User: A lone cysteine sits in a helix at the binding site of my target, a PucR C-terminal helix-turn-helix domain-containing protein from Burkholderia. The design facing it is a 94-residue minibinder.

Target: MHRFSDIVVGECIRSHDSALDYLLSLTQELSGEQDLILTLETFFANMQRRKVTAAALGVHPNTLDHRLERIENILGAKLDHAAWIAKLEIALKLQGTGERSR

Starting binder: SKRLLKIARELIKLLKRFMKEYKDKKKAKEILEEIKNFAKEKFPEVADKNPYLQKFFFSAEAFIEQPPENELDAVFMEFALGLWFGRYLDELAQ

How are mutations to the binder judged?

Model: Every structure and every effect on binding is computed from a prediction of the interface, not measured. Each trial is compared with the parent, meaning the best design so far.

User: In binder helix 4, F79 rests against the target's C12 and H16. What's F79->A likely to do to binding?

Model: Likely enhance it greatly, and this variant becomes the parent. A79 touches target C12 and I90, while binder F76 reaches target I13 and binder E78 meets C12. The bulky ring probably keeps the helix from settling against the target.

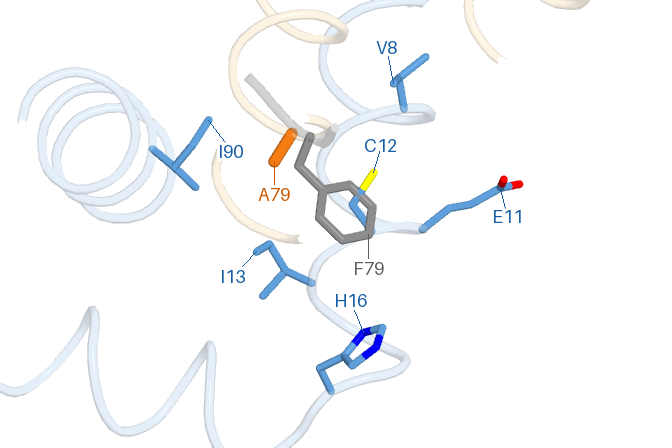
F79->A, with the old side chain gray, the new one orange, and target residues including C12, H16 and I90 blue. The close-ups each come from a single predicted structure, whose polar contacts are dashed; the discussion ignores those that don't recur across predictions.

User: A79 now lies against target C12 and I90. Does the A79->V variant hold on more tightly?

Model: Seemingly not; its predicted grip loosens sharply. Valine adds target V9, but binder F76 loses target I13 and binder L83 loses target I90. Even a small branched side chain appears to push its neighbours out of place.

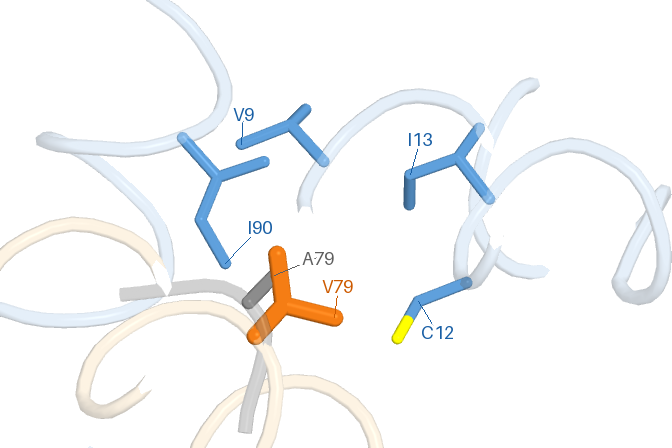
A79->V beside target V9, C12, I13 and I90.

User: Binder F76 nestles among target I13, A19, Y22, L23, A86 and K87. Is F76->L worth pursuing for binding?

Model: No, it is predicted to bind much worse. Leucine keeps only Y22, L23 and K87 of those partners. It is still hydrophobic, but probably too small to span this pocket.

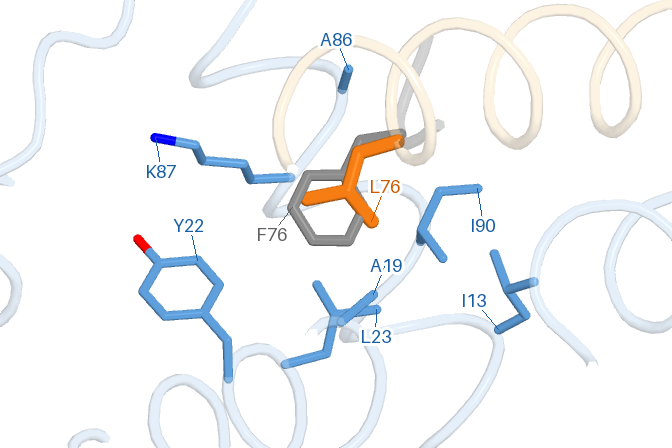
F76->L among target I13, A19, Y22, L23 and K87.

User: In binder helix 3, Q54 leans on target M47. Does Q54->S bring about stronger binding than the parent's?

Model: Yes, stronger binding is predicted, and S54 is carried forward. Serine only grazes M47, so the contacts don't explain the gain.

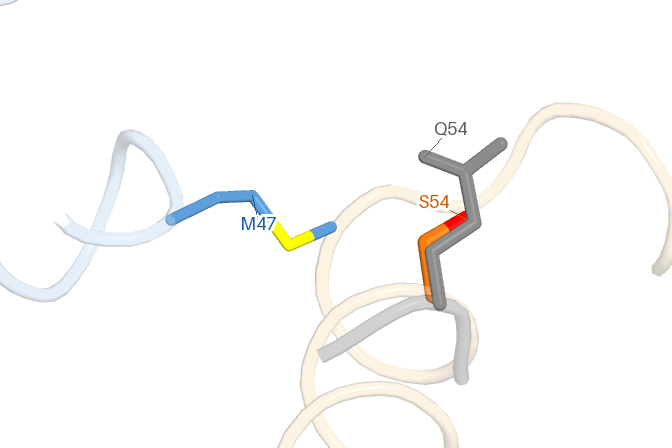
Q54->S beside target M47.

User: In this parent, F76 touches target I13, A19, Y22, L23 and K87. Would swapping to F76->V improve the design?

Model: No, it is a large predicted setback. Valine touches target L23, A86 and K87 but misses I13, A19 and Y22. Like leucine, it probably leaves the pocket underfilled.

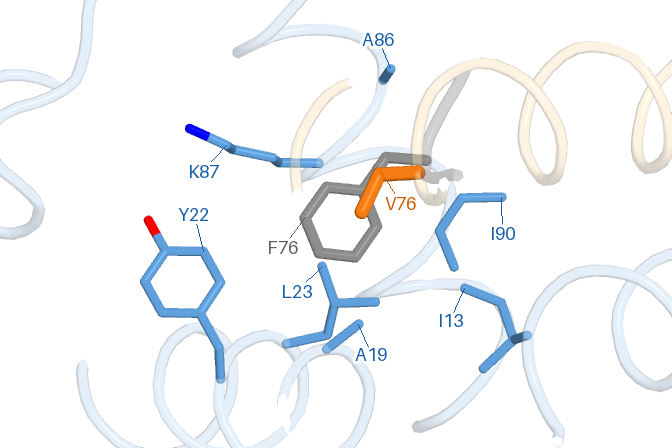
F76->V among target I13, A19, Y22, L23, A86 and K87.

User: A62, in binder helix 3, only brushes target A82. In short, what is the expected effect of A62->S?

Model: It is expected to diminish binding greatly. Serine brushes A82 too, so the contacts offer no explanation. One possibility is that its hydroxyl sits in a tight spot without a hydrogen-bond partner.

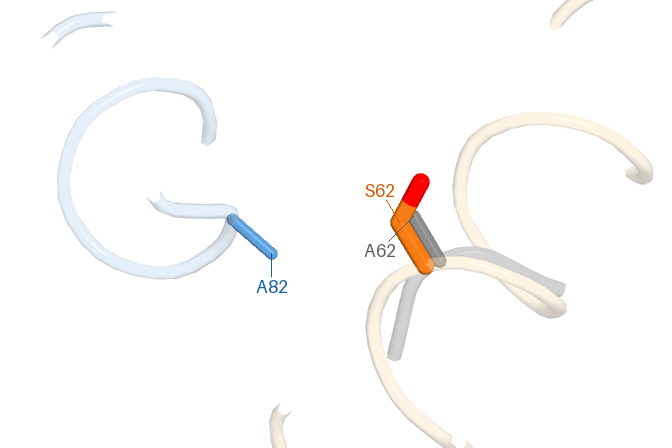
A62->S next to target A82.

User: W84, in binder helix 4, lies against target E89 and hydrogen-bonds to it. What's W84->D likely to do to binding?

Model: Likely diminish it. D84 makes no lasting contact with the target in the model. Aspartate lacks tryptophan's reach and hydrogen-bond donor, and its negative charge probably suits the nearby glutamate poorly.

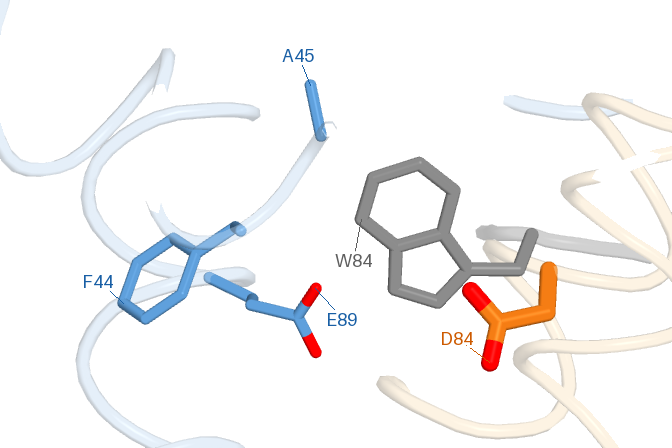
W84->D with target F44, A45 and E89.

User: Back to binder F76, in its pocket between target I13, Y22 and their neighbours. Does the F76->W variant hold on more tightly?

Model: Seemingly not; its modelled grip is far looser. Tryptophan touches target A19, Y22, L23, A86 and K87 but not I13, and binder D73 loses its salt bridge to K87. With smaller and larger residues both faring badly, the pocket seems matched to phenylalanine's shape.

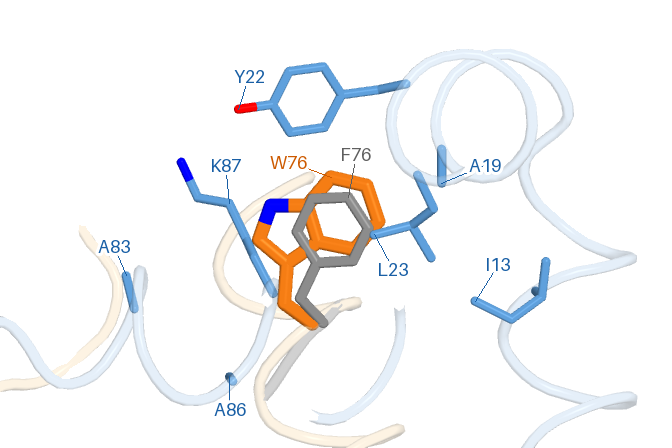
F76->W among target I13, A19, Y22, L23, A86 and K87.

User: L83, in binder helix 4, contacts target V9, I90 and K93. Is L83->W worth pursuing?

Model: No, its computed binding is much worse. Tryptophan keeps target V9 and K93 and reaches S5, but gives up I90. The broad, rigid ring probably cannot tuck in where leucine does.

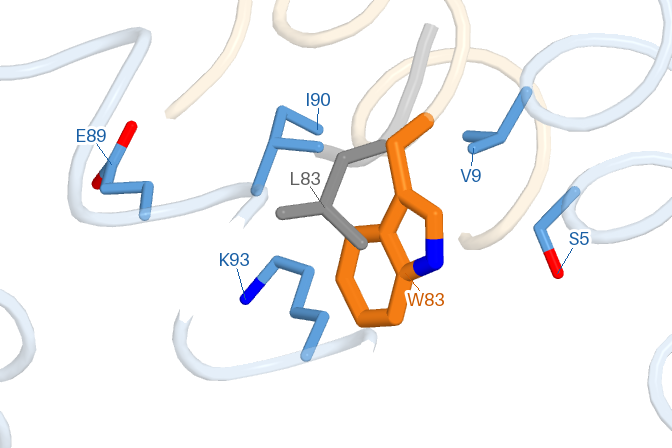
L83->W with target S5, V9, I90 and K93.

User: On the same helix, binder E78 sits against target C12. Does E78->A bring about stronger binding?

Model: Yes, the prediction is stronger binding, and A78 joins the parent. Alanine still touches C12. Although a few contacts drop away elsewhere, binder helix 1 gains new ones: its L15 meets target C12, its I12 meets target E11, and its K16 forms a salt bridge with E11. Removing a long acidic side chain may let that helix approach a patch that is already negatively charged.

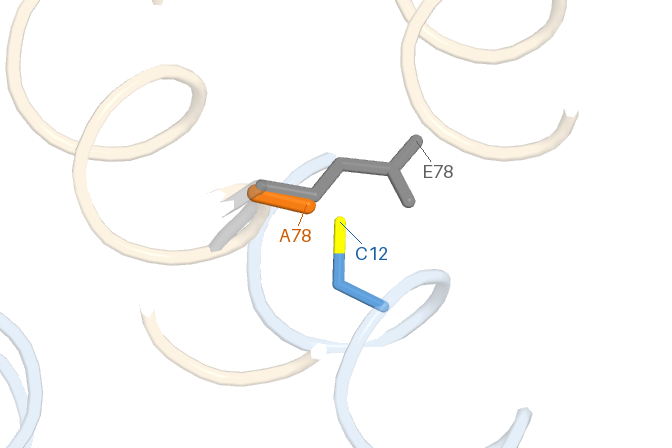
E78->A beside target C12.

User: Near the end of helix 4, binder D90 touches target R3 and F4, and hydrogen-bonds to the backbone of F4 and S5 and to the S5 side chain. Would swapping to D90->L improve the design?

Model: No, the prediction is a major setback. Leucine touches only target F4, which binder L4 and L5 no longer reach. A hydrocarbon side chain cannot accept hydrogen bonds, which probably anchor this end of the target.

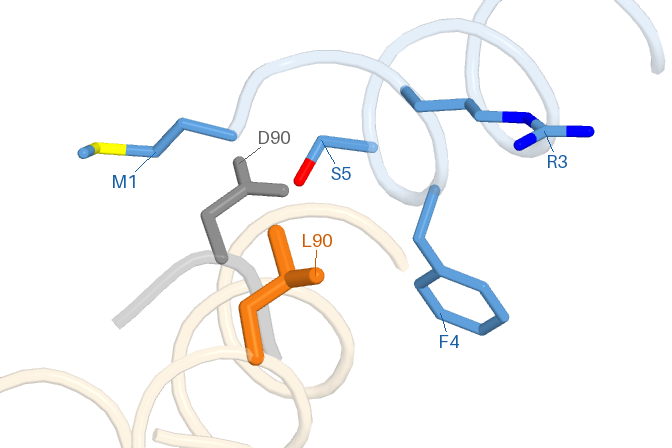
D90->L with target M1, R3, F4 and S5.

User: V75, in binder helix 4, rests on target I13 and H16. Briefly, what is the expected effect of V75->K?

Model: It is expected to have essentially no effect, so the parent stays. Lysine trades those contacts for a salt bridge with target D17, and the gain and loss may roughly cancel.

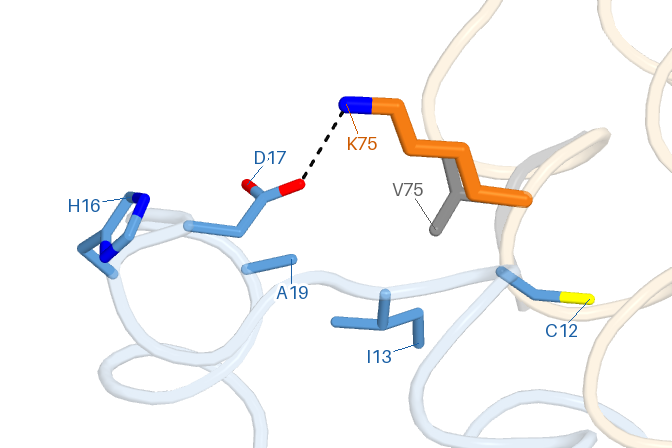
V75->K near target I13, H16 and D17.

User: In binder helix 1, L4 touches target F4. What's L4->Y likely to do to binding?

Model: Likely nothing, and it is not kept. Tyrosine meets the same target ring in the model, suggesting that either side chain covers it adequately.

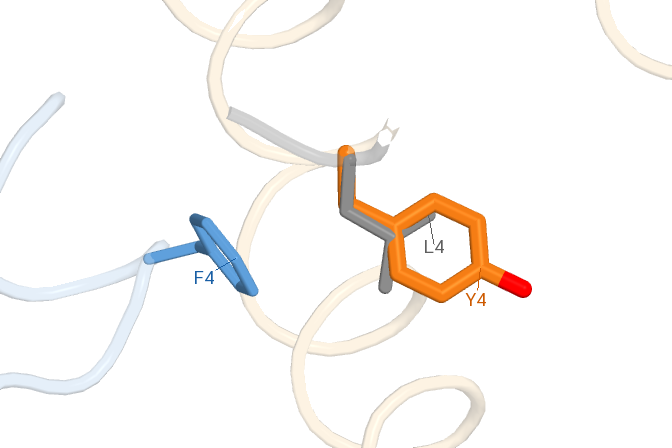
Binder L4->Y beside target F4.

User: Binder L89 also touches target F4, from helix 4. Does the L89->I variant hold on more tightly?

Model: Seemingly not; its predicted grip stays similar, so leucine remains. Isoleucine keeps the contact, and binder A8 also meets target F4. The two equally sized hydrophobic residues appear interchangeable here.

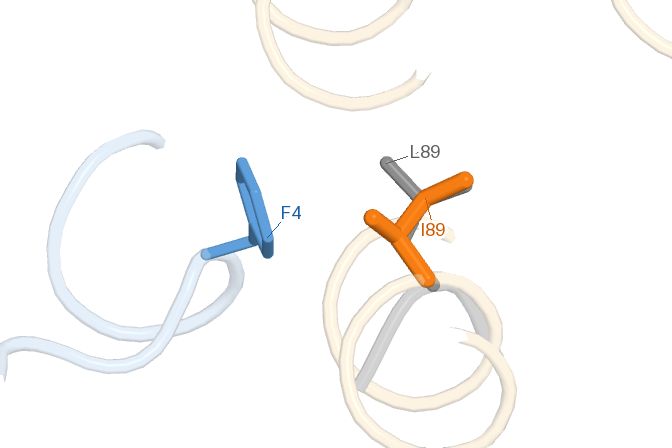
L89->I beside target F4.

User: Early in helix 4, binder L72 lies against target H16, A19 and Y22. Is L72->Y worth pursuing?

Model: Not for binding, which is predicted to be about unchanged, so the parent stands. Tyrosine touches target S18 and A19 and hydrogen-bonds to S18. That gain may be offset as binder D73 loses its salt bridge to target K87 and binder F76 loses target I13.

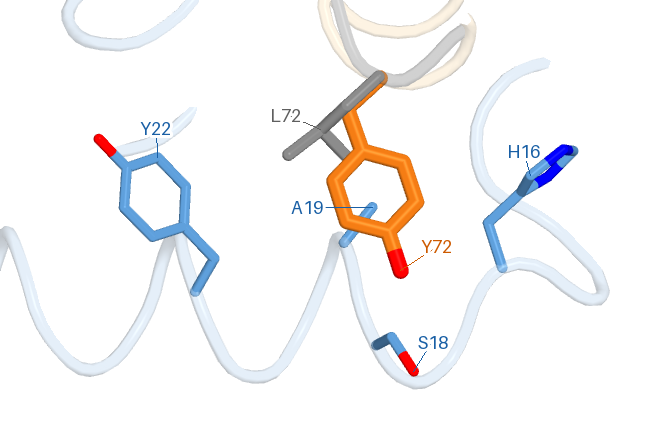
L72->Y with target H16, S18, A19 and Y22.

User: In the current parent, A79 touches just target I90. Does A79->I bring about stronger binding?

Model: No, modelled binding weakens greatly. Isoleucine touches target V9, I13 and I90, while binder V75 and F76 both lose I13. As with valine and phenylalanine, bulk here probably interferes with how the surrounding helix sits.

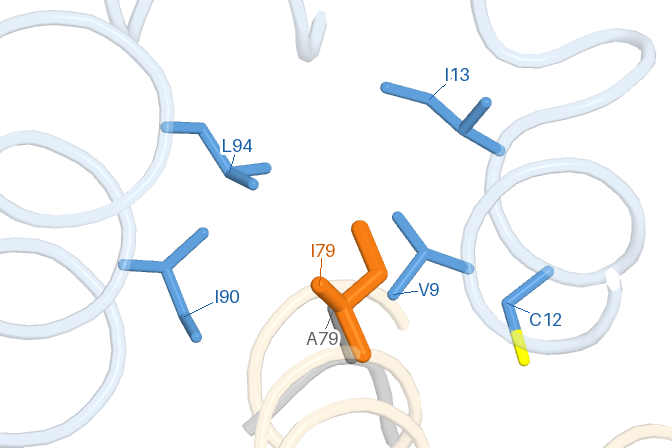
A79->I among target V9, C12, I13 and I90.

User: A8, in binder helix 1, just skims target F4 and V8. Would swapping to A8->T improve the design?

Model: No, it is predicted to be a lateral change and is not carried forward. Threonine makes fuller contact with target F4, while binder F76 loses target I90. A little more coverage of F4 seems to add no net benefit.

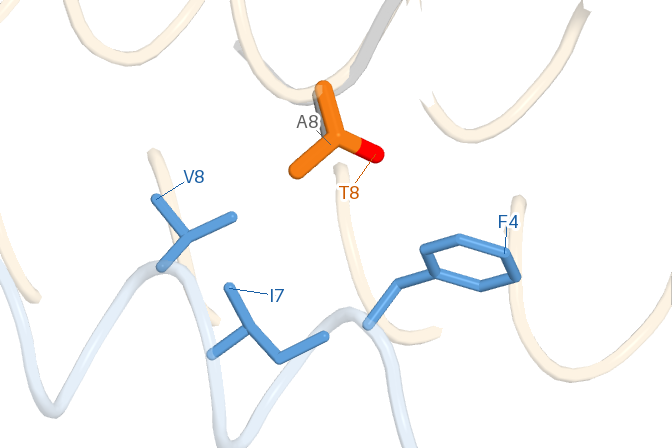
Binder A8->T near target F4, I7 and V8.

User: Binder D90 still touches target R3 and hydrogen-bonds to target F4 and S5. What is the expected effect of D90->M?

Model: It is expected to diminish binding greatly. Methionine touches only target F4, the hydrogen bonds disappear, and binder L4, L5 and I12 lose contacts with target F4 and V8. Leucine shows the same pattern, which points to aspartate's polar bonds as the missing ingredient.

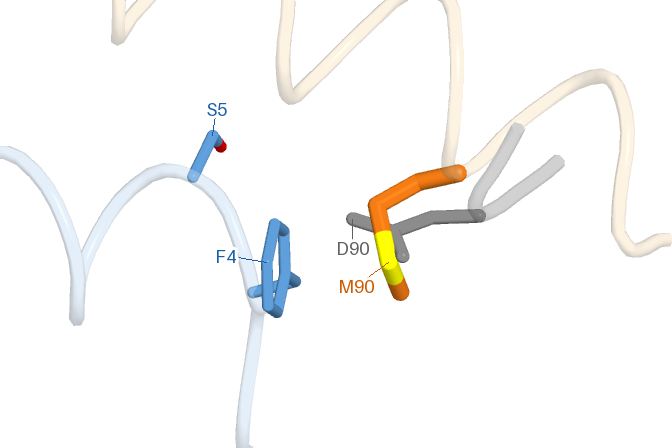
D90->M beside target F4 and S5, with the old binder laid onto the new pose.

User: Which design ranks highest overall?

Model: The one carrying Q54->S + E78->A + F79->A. Its predicted binding is far better than the starting binder's, and its interface is modelled with confidence.

Its sequence: SKRLLKIARELIKLLKRFMKEYKDKKKAKEILEEIKNFAKEKFPEVADKNPYLSKFFFSAEAFIEQPPENELDAVFMAAALGLWFGRYLDELAQ

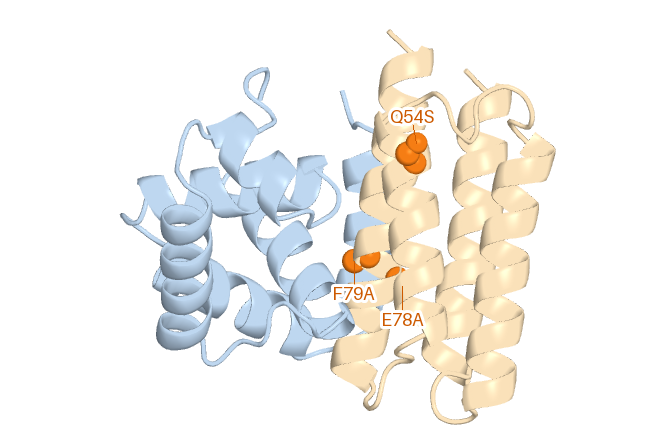
The whole final complex, with the target pale blue, the binder pale orange, and the side chains changed by Q54->S + E78->A + F79->A as orange spheres.

User: What does this target want from a binder?

Model: The predictions favor a closely fitted helix 4 carrying the interface. That means phenylalanine at binder position 76 for the pocket around target I13, A19, Y22 and L23, a small alanine at 79 against target I90, and leucine at 83 against target V9 and I90. Polar contacts matter as well, with binder W84 hydrogen-bonding to target E89 and binder D90 to target F4 and S5.

They also favor alanine at binder position 78, facing the target's cysteine, along with serine at 54 and alanine at 62, though the contacts leave those last two unexplained. Binder positions 4, 8, 72, 75 and 89 each tolerate the substitution tried, without gain.

The predictions argue against bulk at binder position 79, a smaller or larger residue at 76, tryptophan at 83, serine at 62, aspartate at 84 and a hydrophobic residue at 90. Position 79 holds the wider lesson: a side chain can touch more of the target and still weaken predicted binding, probably by unseating its neighbours.